# Antibody substitutions against a Streptomyces DUF6415 protein

The target, a DUF6415 family natural product biosynthesis protein from Streptomyces lydicus: MDDKMARRGSYNADRMHAIVKAGENLIATTPFPPPRELEQYIRLLDRCLHILCSSAEERWGTLRKHSPEQLAFRRAIDYSRSAQAAGPGTGFVSATAYARGLWWAMKTLVDLAQ

The starting antibody Fv: VH: EVKLLESGPGLVQPSQTLSLTCTVSGFSLTSYWVSWVRQPPGKGLEWIAAINTGGSTDYNSALKSRLSINRDTSKSQVFLKMNSLQTEDTAIYFCTRDSISNPFDYWGPGTMVTVSS VL: DIQMTQSPPSLSASLGDKVTITCQASQDVTKYVAWYQQKPGKAPRQLIRYASNLELGTPSRFSGSGSGRDFSFSISNVASEDIASYYCLQYDHVDTFGAGTKLEIK

Predicted complex (target, then binder):
């Protein structure tokens, strides 16, 4: 039992910070990221965001309703879902913009978890 | 199938205490919040109280001094008490499922509470 | 607390019409508005969350839009089963419902 719960809860802050940091140059500072690396990173971010959003709802569902902290997590989750729904489009420019949106969503969720 | 069902006394006298029970099925009280919303006859909807997955509570500020909410997770039940009833508290009382990102997505049928001498 | 000003308080429509209901929040609530349908003698049913997201089972003739303070809810091709009261809810702050709009079919 604890192994399944530990696996969900063991997606820990250090691993998530490392994923955000790994994309910092690729997404936030590089104007033309290599397409194959961009695609791989998009898939990684998408998987991480699903995990983070599910964990956030479960872990912070114990916060007092309407507290500033609870509302901040809701806004971050909704931002993530909107970013994921936008999709990469059909060109390199739109795929890069999509990846940046996902990266900011992940950074926001990771920063709030501190 | 998600279901919520309210039960209560129906008729209550002013100054008495209201006790309502919400029995839920199809979800766990440790996974979703439960809120109470009331509706006076012919009038609109008013959120009055919530209990979160960890058992912490929140109340409508206008009613907070008269309300308490608690639960028994093993019985899938949420309890609402309201003290010092007035005729203005006459309403249909609903329990509804609530969560951080999706408000009031499933509702019970409601239970009518009439406060009358 | 945030006030939700819902207009109009009542509507009369013919079958097949398009109707629009509005809610104005007293403060910016971003997109945290939901819409509920309540048929006579029944509990409310959630139709829309996050201003425009249709809940599972909501017919596509229902739609919502808006952000900030101004929100709209529309029913295209009104049908007899749409006779109900409709409520907006803001849930960015302490949950606050609009006063409701009663839809009648003439």
């Amino acid at each position: 039992m604890d192994d399944k719960m530990a696996r969900r809860g063991s997606y820990n802050a250090d691993r998530m910070h490392a994923i955000v940091k790994a994309g910092e140059n690729l997404i936030a500072t590089t104007p033309f990221p290599p397409p194959r690396e961009l695609e791989q990173y998009i898939r990684l971010l998408d998987r991480c965001l699903h995990i983070l959003c599910s964990s956030a709802e479960e872990r912070w569902g114990t916060l007092r309703k309407h507290s500033p902290e609870q509302l901040a997590f809701r806004r971050a989750i909704d931002y993530s879902r909107s970013a994921q729904a936008a999709g990469p489009g059909t060109g390199f420019v739109s795929a890069t913009a999509y990846a940046r949106g996902l990266w900011w969503a992940m950074k926001t969720l990771v920063d709030l978890a501190q | 199938e998600v279901k919520l069902l309210e039960s209560g006394p129906g008729l209550v006298q002013p100054s008495q205490t209201l006790s309502l029970t919400c029995t839920v099925s199809g979800f766990s009280l440790t996974s979703y919040w439960v809120s109470w919303v009331r509706q006076p006859p012919g009038k609109g909807l008013e959120w009055i109280a919530a209990i979160n997955t960890g058992g912490s509570t929140d109340y409508n500020s206008a009613l907070k001094s008269r309300l308490s909410i608690n639960r028994d997770t093993s019985k899938s039940q949420v309890f609402l008490k309201m003290n010092s009833l007035q005729t203005e508290d006459t309403a249909i009382y609903f329990c509804t499922r609530d969560s951080i990102s999706n408000p009031f997505d499933y509702w019970g049928p409601g239970t009518m509470v009439t406060v009358s001498s | 607390d945030i006030q939700m000003t819902q207009s109009p308080p009542s509507l009369s429509a013919s079958l097949g019409d398009k109707v629009t209901i509005t809610c104005q929040a007293s403060q910016d609530v971003t997109k945290y508005v939901a819409w509920y349908q309540q048929k006579p003698g029944k509990a409310p049913r959630q139709l829309i969350r996050y201003a425009s997201n249709l809940e599972l089972g909501t017919p596509s003739r229902f739609s919502g839009s808006g952000s900030g303070r101004d929100f709209s809810f529309s029913i295209s091709n009104v049908a007899s089963e749409d006779i109900a009261s409709y409520y907006c809810l803001q849930y960015d702050h302490v949950d606050t419902f609009g006063a409701g709009t009663k839809l009648e079919i003439k």

The site ran from helical E57, W60, G61 and T62, through the L63 to H66 loop, onto a helix bearing Q70, L71, R74, R75, I77, D78 and R81. Numbering is sequential along each chain. All structures and binding effects came from computation, not measurement. Each mutant was built on the best design so far, called the reference.

## 1. Heavy-chain W33->L + D98->E

Heavy-chain W33 lay against target G61, K65 and Q70, hydrogen-bonding to the G61 backbone, while D98 paired with target K65. Predicted binding was stronger than for the starting antibody, so this mutant became the reference. The leucine packed on W60 and K65, and the glutamate kept the salt bridge. CDR-H2 found new backbone hydrogen bonds to W60 and G61, perhaps helped by the smaller leucine, though neither substitution was tested alone.

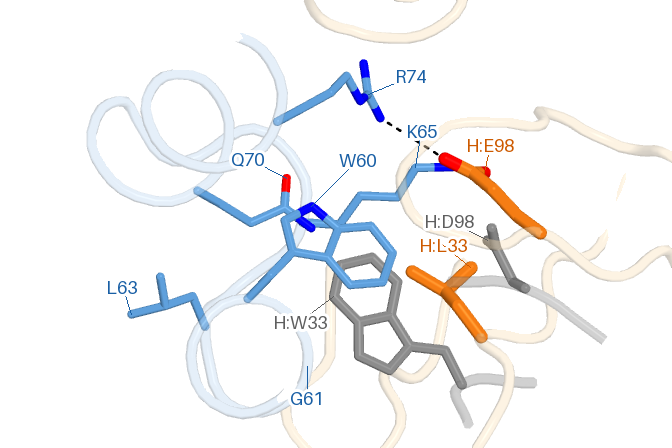
Heavy-chain W33->L + D98->E near target W60, G61 and K65, with old side chains gray, new ones orange and target residues blue. The close-ups each come from a single predicted structure, whose polar contacts are dashed; the text goes by what most predictions agree on, which may be fewer bonds.

## 2. Heavy-chain S101->F + light-chain V94->A

Heavy-chain S101 hydrogen-bonded to target D78 and R81, and light-chain V94 rested on target H66. With these substitutions, the target was expected to be held more weakly. The phenylalanine lay across R74, I77, D78 and R81, while the alanine only grazed H66. The added packing probably failed to repay the lost hydrogen bonds, the lost valine contact, or both.

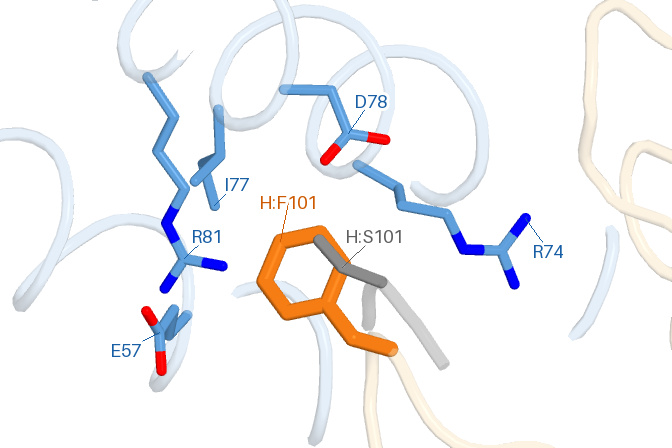
Heavy-chain S101->F beside target R74, I77, D78 and R81.

## 3. Heavy-chain I100->E + light-chain H93->G

Heavy-chain I100 packed against target E57, W60, R74 and I77, its backbone bonding to R74; light-chain H93 scarcely reached target H66. The pair was predicted to benefit binding and was carried forward. The glutamate kept most of that packing and gained a salt bridge to R81, but sat near acidic E57 and D78. The glycine brushed H66 and L71. The bridge may have helped, as may removing the histidine.

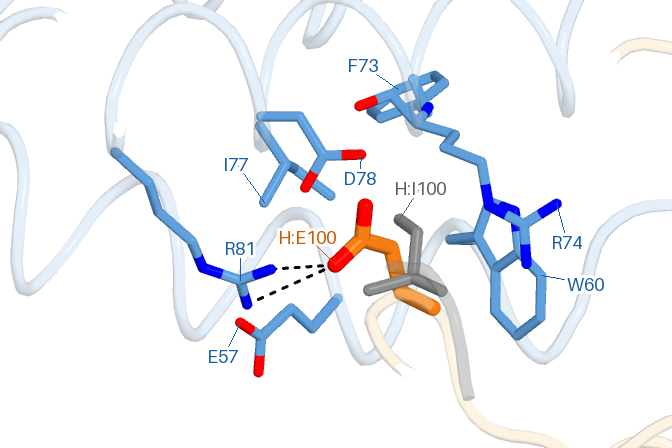
Heavy-chain I100->E among target E57, W60, R74, D78 and R81.

## 4. Heavy-chain N52->Y + E98->I + light-chain D92->Y

Heavy-chain N52 hydrogen-bonded to the target backbone at G61, T62 and L63. Heavy-chain E98 bridged target K65 and R74, and light-chain D92 bridged target R75. Judged against the reference, the modelled hold was far looser, and no reliable pose emerged. Stripping acids from so basic a surface was a plausible cause, as was crowding the backbone with tyrosine.

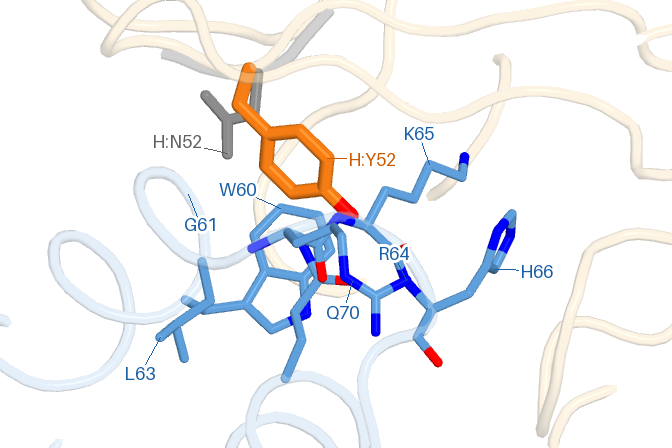
Heavy-chain N52->Y laid onto the reference pose, near target G61, L63 and K65.

## 5. Heavy-chain L33->I + light-chain Y91->R

Heavy-chain L33 sat against target W60 and K65, while light-chain Y91 packed on target R74 and bonded to it through its backbone. Computed binding fell far below the reference, leaving no trustworthy pose. An arginine beside R74 would invite repulsion, although the isoleucine's different branching could also have mattered.

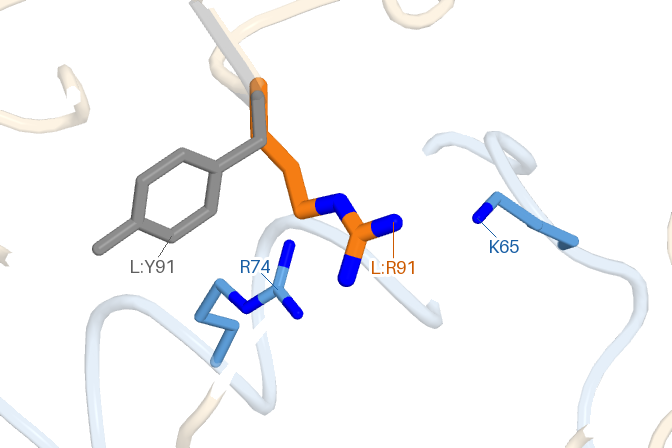
Light-chain Y91->R laid onto the reference pose, beside target K65 and R74.

## 6. Light-chain T30->L

Light-chain T30 only just reached target R75. With leucine there, the target was predicted to be held more tightly, and the mutant became the reference. The longer side chain packed against R75, probably exploiting the nonpolar stretch that arginine offers below its charged tip.

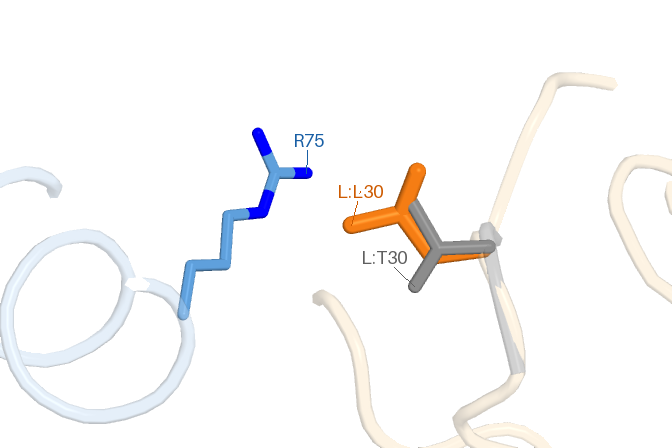
Light-chain T30->L beside target R75.

## 7. Heavy-chain S56->R + E98->R

Heavy-chain S56 grazed target T62, while E98 packed on target W60 and paired with K65 and R74. The pair was computed to be highly detrimental, and the complex could not be modelled with confidence. Reversing the charge between those basic residues seemed the likelier cause, but the substitutions were not separated.

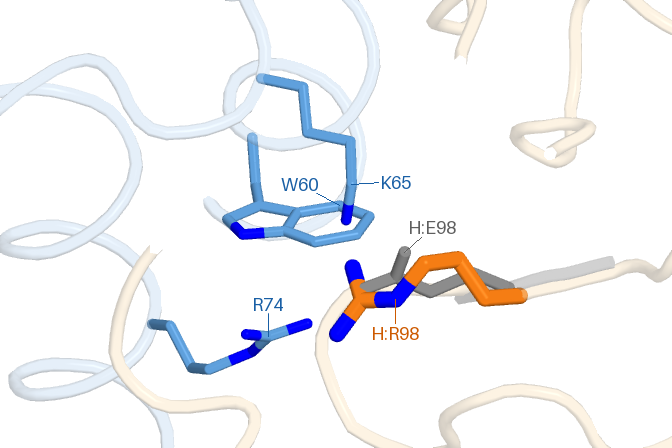
Heavy-chain E98->R laid onto the reference pose, near target W60, K65 and R74.

## 8. Heavy-chain L33->F + light-chain Y50->N

Heavy-chain L33 touched target W60, G61 and K65, and light-chain Y50 lay on target D78. The predicted grip was looser than the reference's. The phenylalanine kept the same neighbours, but the asparagine made no lasting contact, and heavy-chain E98 lost its bridge to R74. Either the shortened light-chain residue or the bulkier ring could have been responsible.

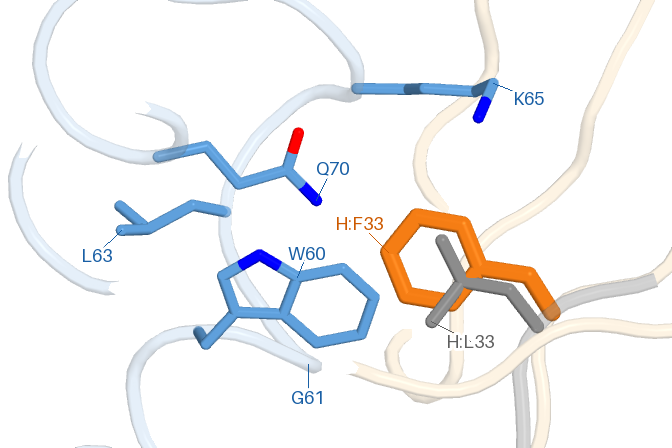
Heavy-chain L33->F against target W60, G61 and K65.

## 9. Light-chain D92->V

Light-chain D92 formed a salt bridge with target R75. Predicted binding strength was much lower than for the reference. The valine found no stable partner, the antibody shifted, and heavy-chain packing on G61, K65 and R74 was lost. Since this substitution came alone, it suggested that the aspartate helped anchor the whole pose.

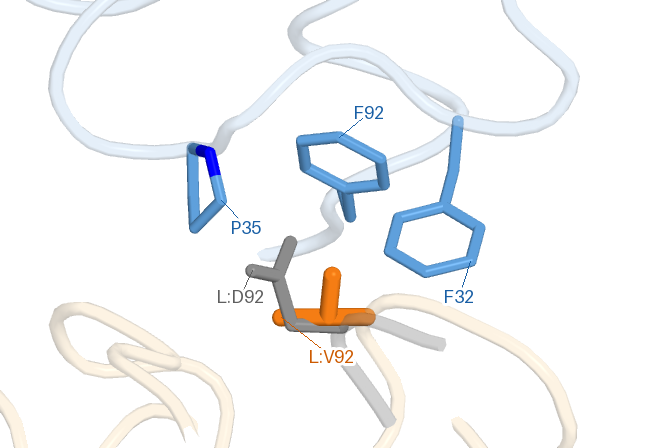
Light-chain D92->V with the reference laid onto the new pose, near target F32, P35 and F92.

## 10. Heavy-chain S35->R + light-chain Y32->S + Y91->L

Heavy-chain S35 was barely within reach of target K65. Light-chain Y32 covered target R74, R75 and D78, hydrogen-bonding to D78 and the R74 backbone, and Y91 also lay against R74. The target was expected to be held far more weakly, and no dependable pose was found. Removing the rings probably uncovered the helix, while the arginine may have repelled K65.

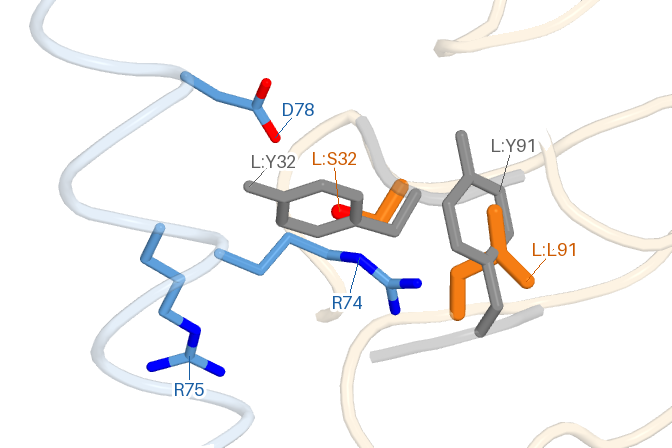
Light-chain Y32->S + Y91->L laid onto the reference pose, by target R74, R75 and D78.

## 11. Heavy-chain G54->A + D58->E + E100->V

Heavy-chain G54 skimmed target G61 and T62, and D58 packed on K65 and hydrogen-bonded to H66. Heavy-chain E100 bridged target R81 but lay near E57 and D78. The combination was predicted to help binding and became the reference. The alanine packed on T62, and the longer E58 bridged R64. The valine sat against E57, W60, R74 and I77, while heavy-chain S101 bonded to R81. Added packing, the new bridge and relief of repulsion could each have contributed.

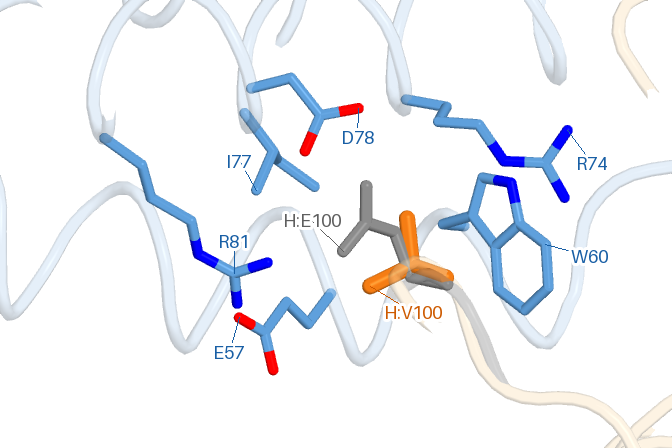
Heavy-chain E100->V among target E57, W60, R74, I77 and R81.

## 12. Heavy-chain E98->M + S101->E + light-chain D95->P

Heavy-chain E98 paired with target K65 and R74, and S101 bonded to R81. Light-chain D95 bridged target K65 and hydrogen-bonded to H66. The computed hold was much looser, with no convincing pose. K65 had lost its acidic partners, a likely cause, though proline could also have distorted CDR-L3.

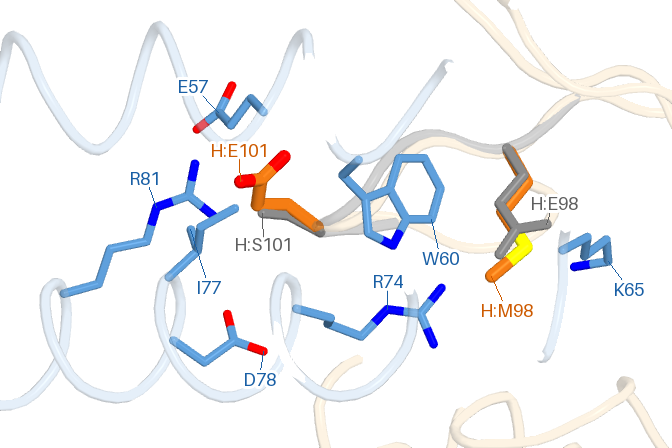
Heavy-chain E98->M + S101->E laid onto the reference pose, near target K65, R74 and R81.

## 13. Heavy-chain T53->S + light-chain D92->R

Heavy-chain T53 packed on and hydrogen-bonded to target G61, while light-chain D92 paired with target R75. Modelled binding was far weaker than for the reference. The serine preserved the G61 contacts, but the arginine lay on L71 near the like-charged R75, and the pose moved. As with the valine, losing the aspartate's bridge was the probable cause.

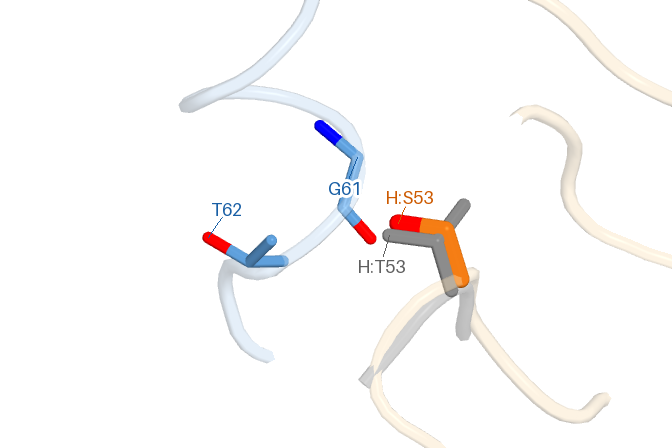
Heavy-chain T53->S beside target G61 and T62.

## 14. Light-chain E55->Q

Light-chain E55 had no persistent contact with the target. With glutamine, the target was predicted to be held about equally tightly, so the reference stayed. The new residue also made no lasting contact, suggesting that this charge was too remote to matter.

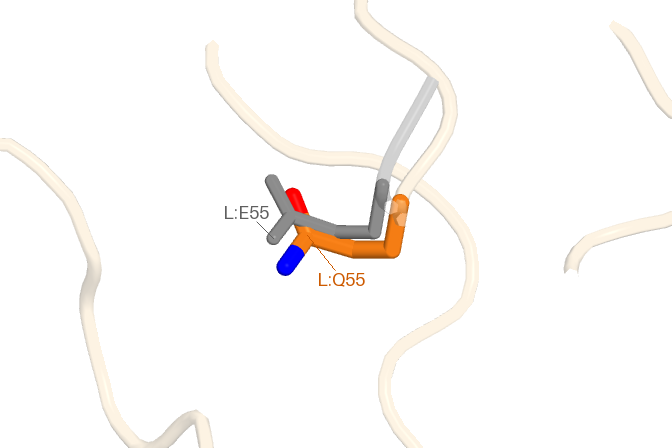
Light-chain E55->Q, with no target residue close enough to draw.

## 15. Heavy-chain L33->W + S101->E

Heavy-chain L33 packed against target W60, G61 and K65, and S101 hydrogen-bonded to target R81. The pair was predicted to harm binding greatly. The tryptophan regained Q70 and the G61 backbone, although heavy-chain N52 lost its own bond to G61. The glutamate bridged R81 but approached E57. Crowding or repulsion may have contributed, but the contacts did not explain so large a drop.

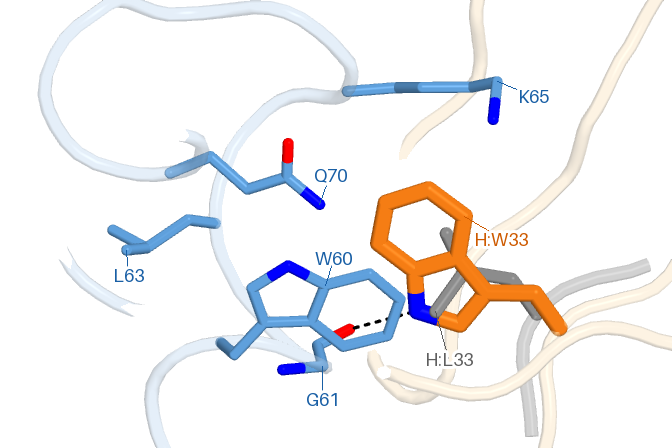
Heavy-chain L33->W near target W60, G61, K65 and Q70.

## 16. Heavy-chain V100->W

Heavy-chain V100 packed on target E57, W60, R74 and I77. The mutant's modelled hold was neither clearly firmer nor looser, and the valine was kept. The tryptophan retained the backbone bond to R74 but traded packing there for R81, and heavy-chain S101 lost its bond to R81. The gains and losses apparently cancelled.

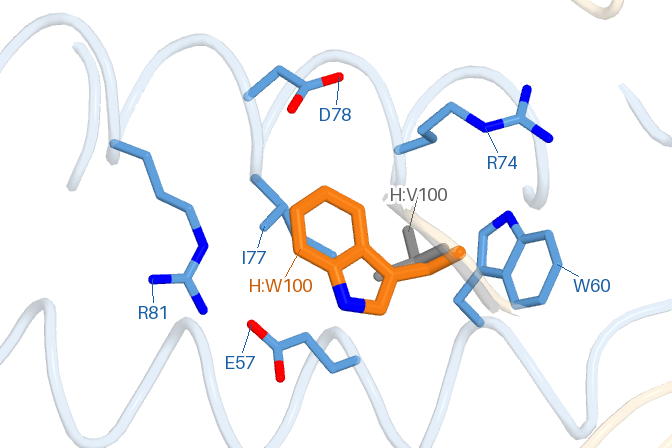
Heavy-chain V100->W among target E57, W60, I77 and R81.

## What the predictions favor

The best design was mutant 11, predicted to bind far better than the start, with a confidently modelled interface. It carried heavy-chain W33->L + G54->A + D58->E + D98->E + I100->V and light-chain T30->L + H93->G.

Its sequence: VH: EVKLLESGPGLVQPSQTLSLTCTVSGFSLTSYLVSWVRQPPGKGLEWIAAINTAGSTEYNSALKSRLSINRDTSKSQVFLKMNSLQTEDTAIYFCTRESVSNPFDYWGPGTMVTVSS VL: DIQMTQSPPSLSASLGDKVTITCQASQDVLKYVAWYQQKPGKAPRQLIRYASNLELGTPSRFSGSGSGRDFSFSISNVASEDIASYYCLQYDGVDTFGAGTKLEIK

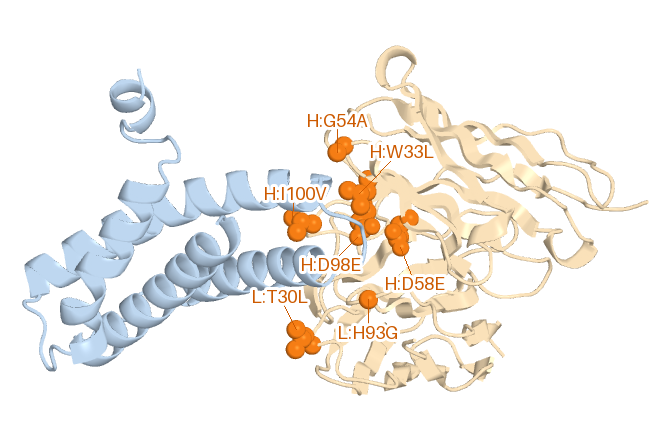
The final complex, with the target pale blue, the antibody pale orange and side chains that differ from the start as orange spheres.

The predictions favored acids facing the target's basic residues: light-chain D92 for R75, heavy-chain E98 for K65 and R74, light-chain D95 for K65, and heavy-chain E58 for R64. Only D92 was tested alone. Packing also counted, most clearly light-chain L30 on R75. The best design kept light-chain tyrosines at 32, 50 and 91 over R74 and D78, heavy-chain L33 against W60, and heavy-chain N52 and T53 bonded to the backbone around G61, though support for these came from combined substitutions.

Heavy-chain position 100 accepted nonpolar side chains as different as valine and tryptophan, while small, polar S101 suited the mixed charges nearby. The predictions argued against removing the interface acids, placing arginine opposite K65, R74 or R75, or shrinking the tyrosines. Aromatic bulk at heavy-chain 33 or 101 brought no predicted gain in the combinations tried.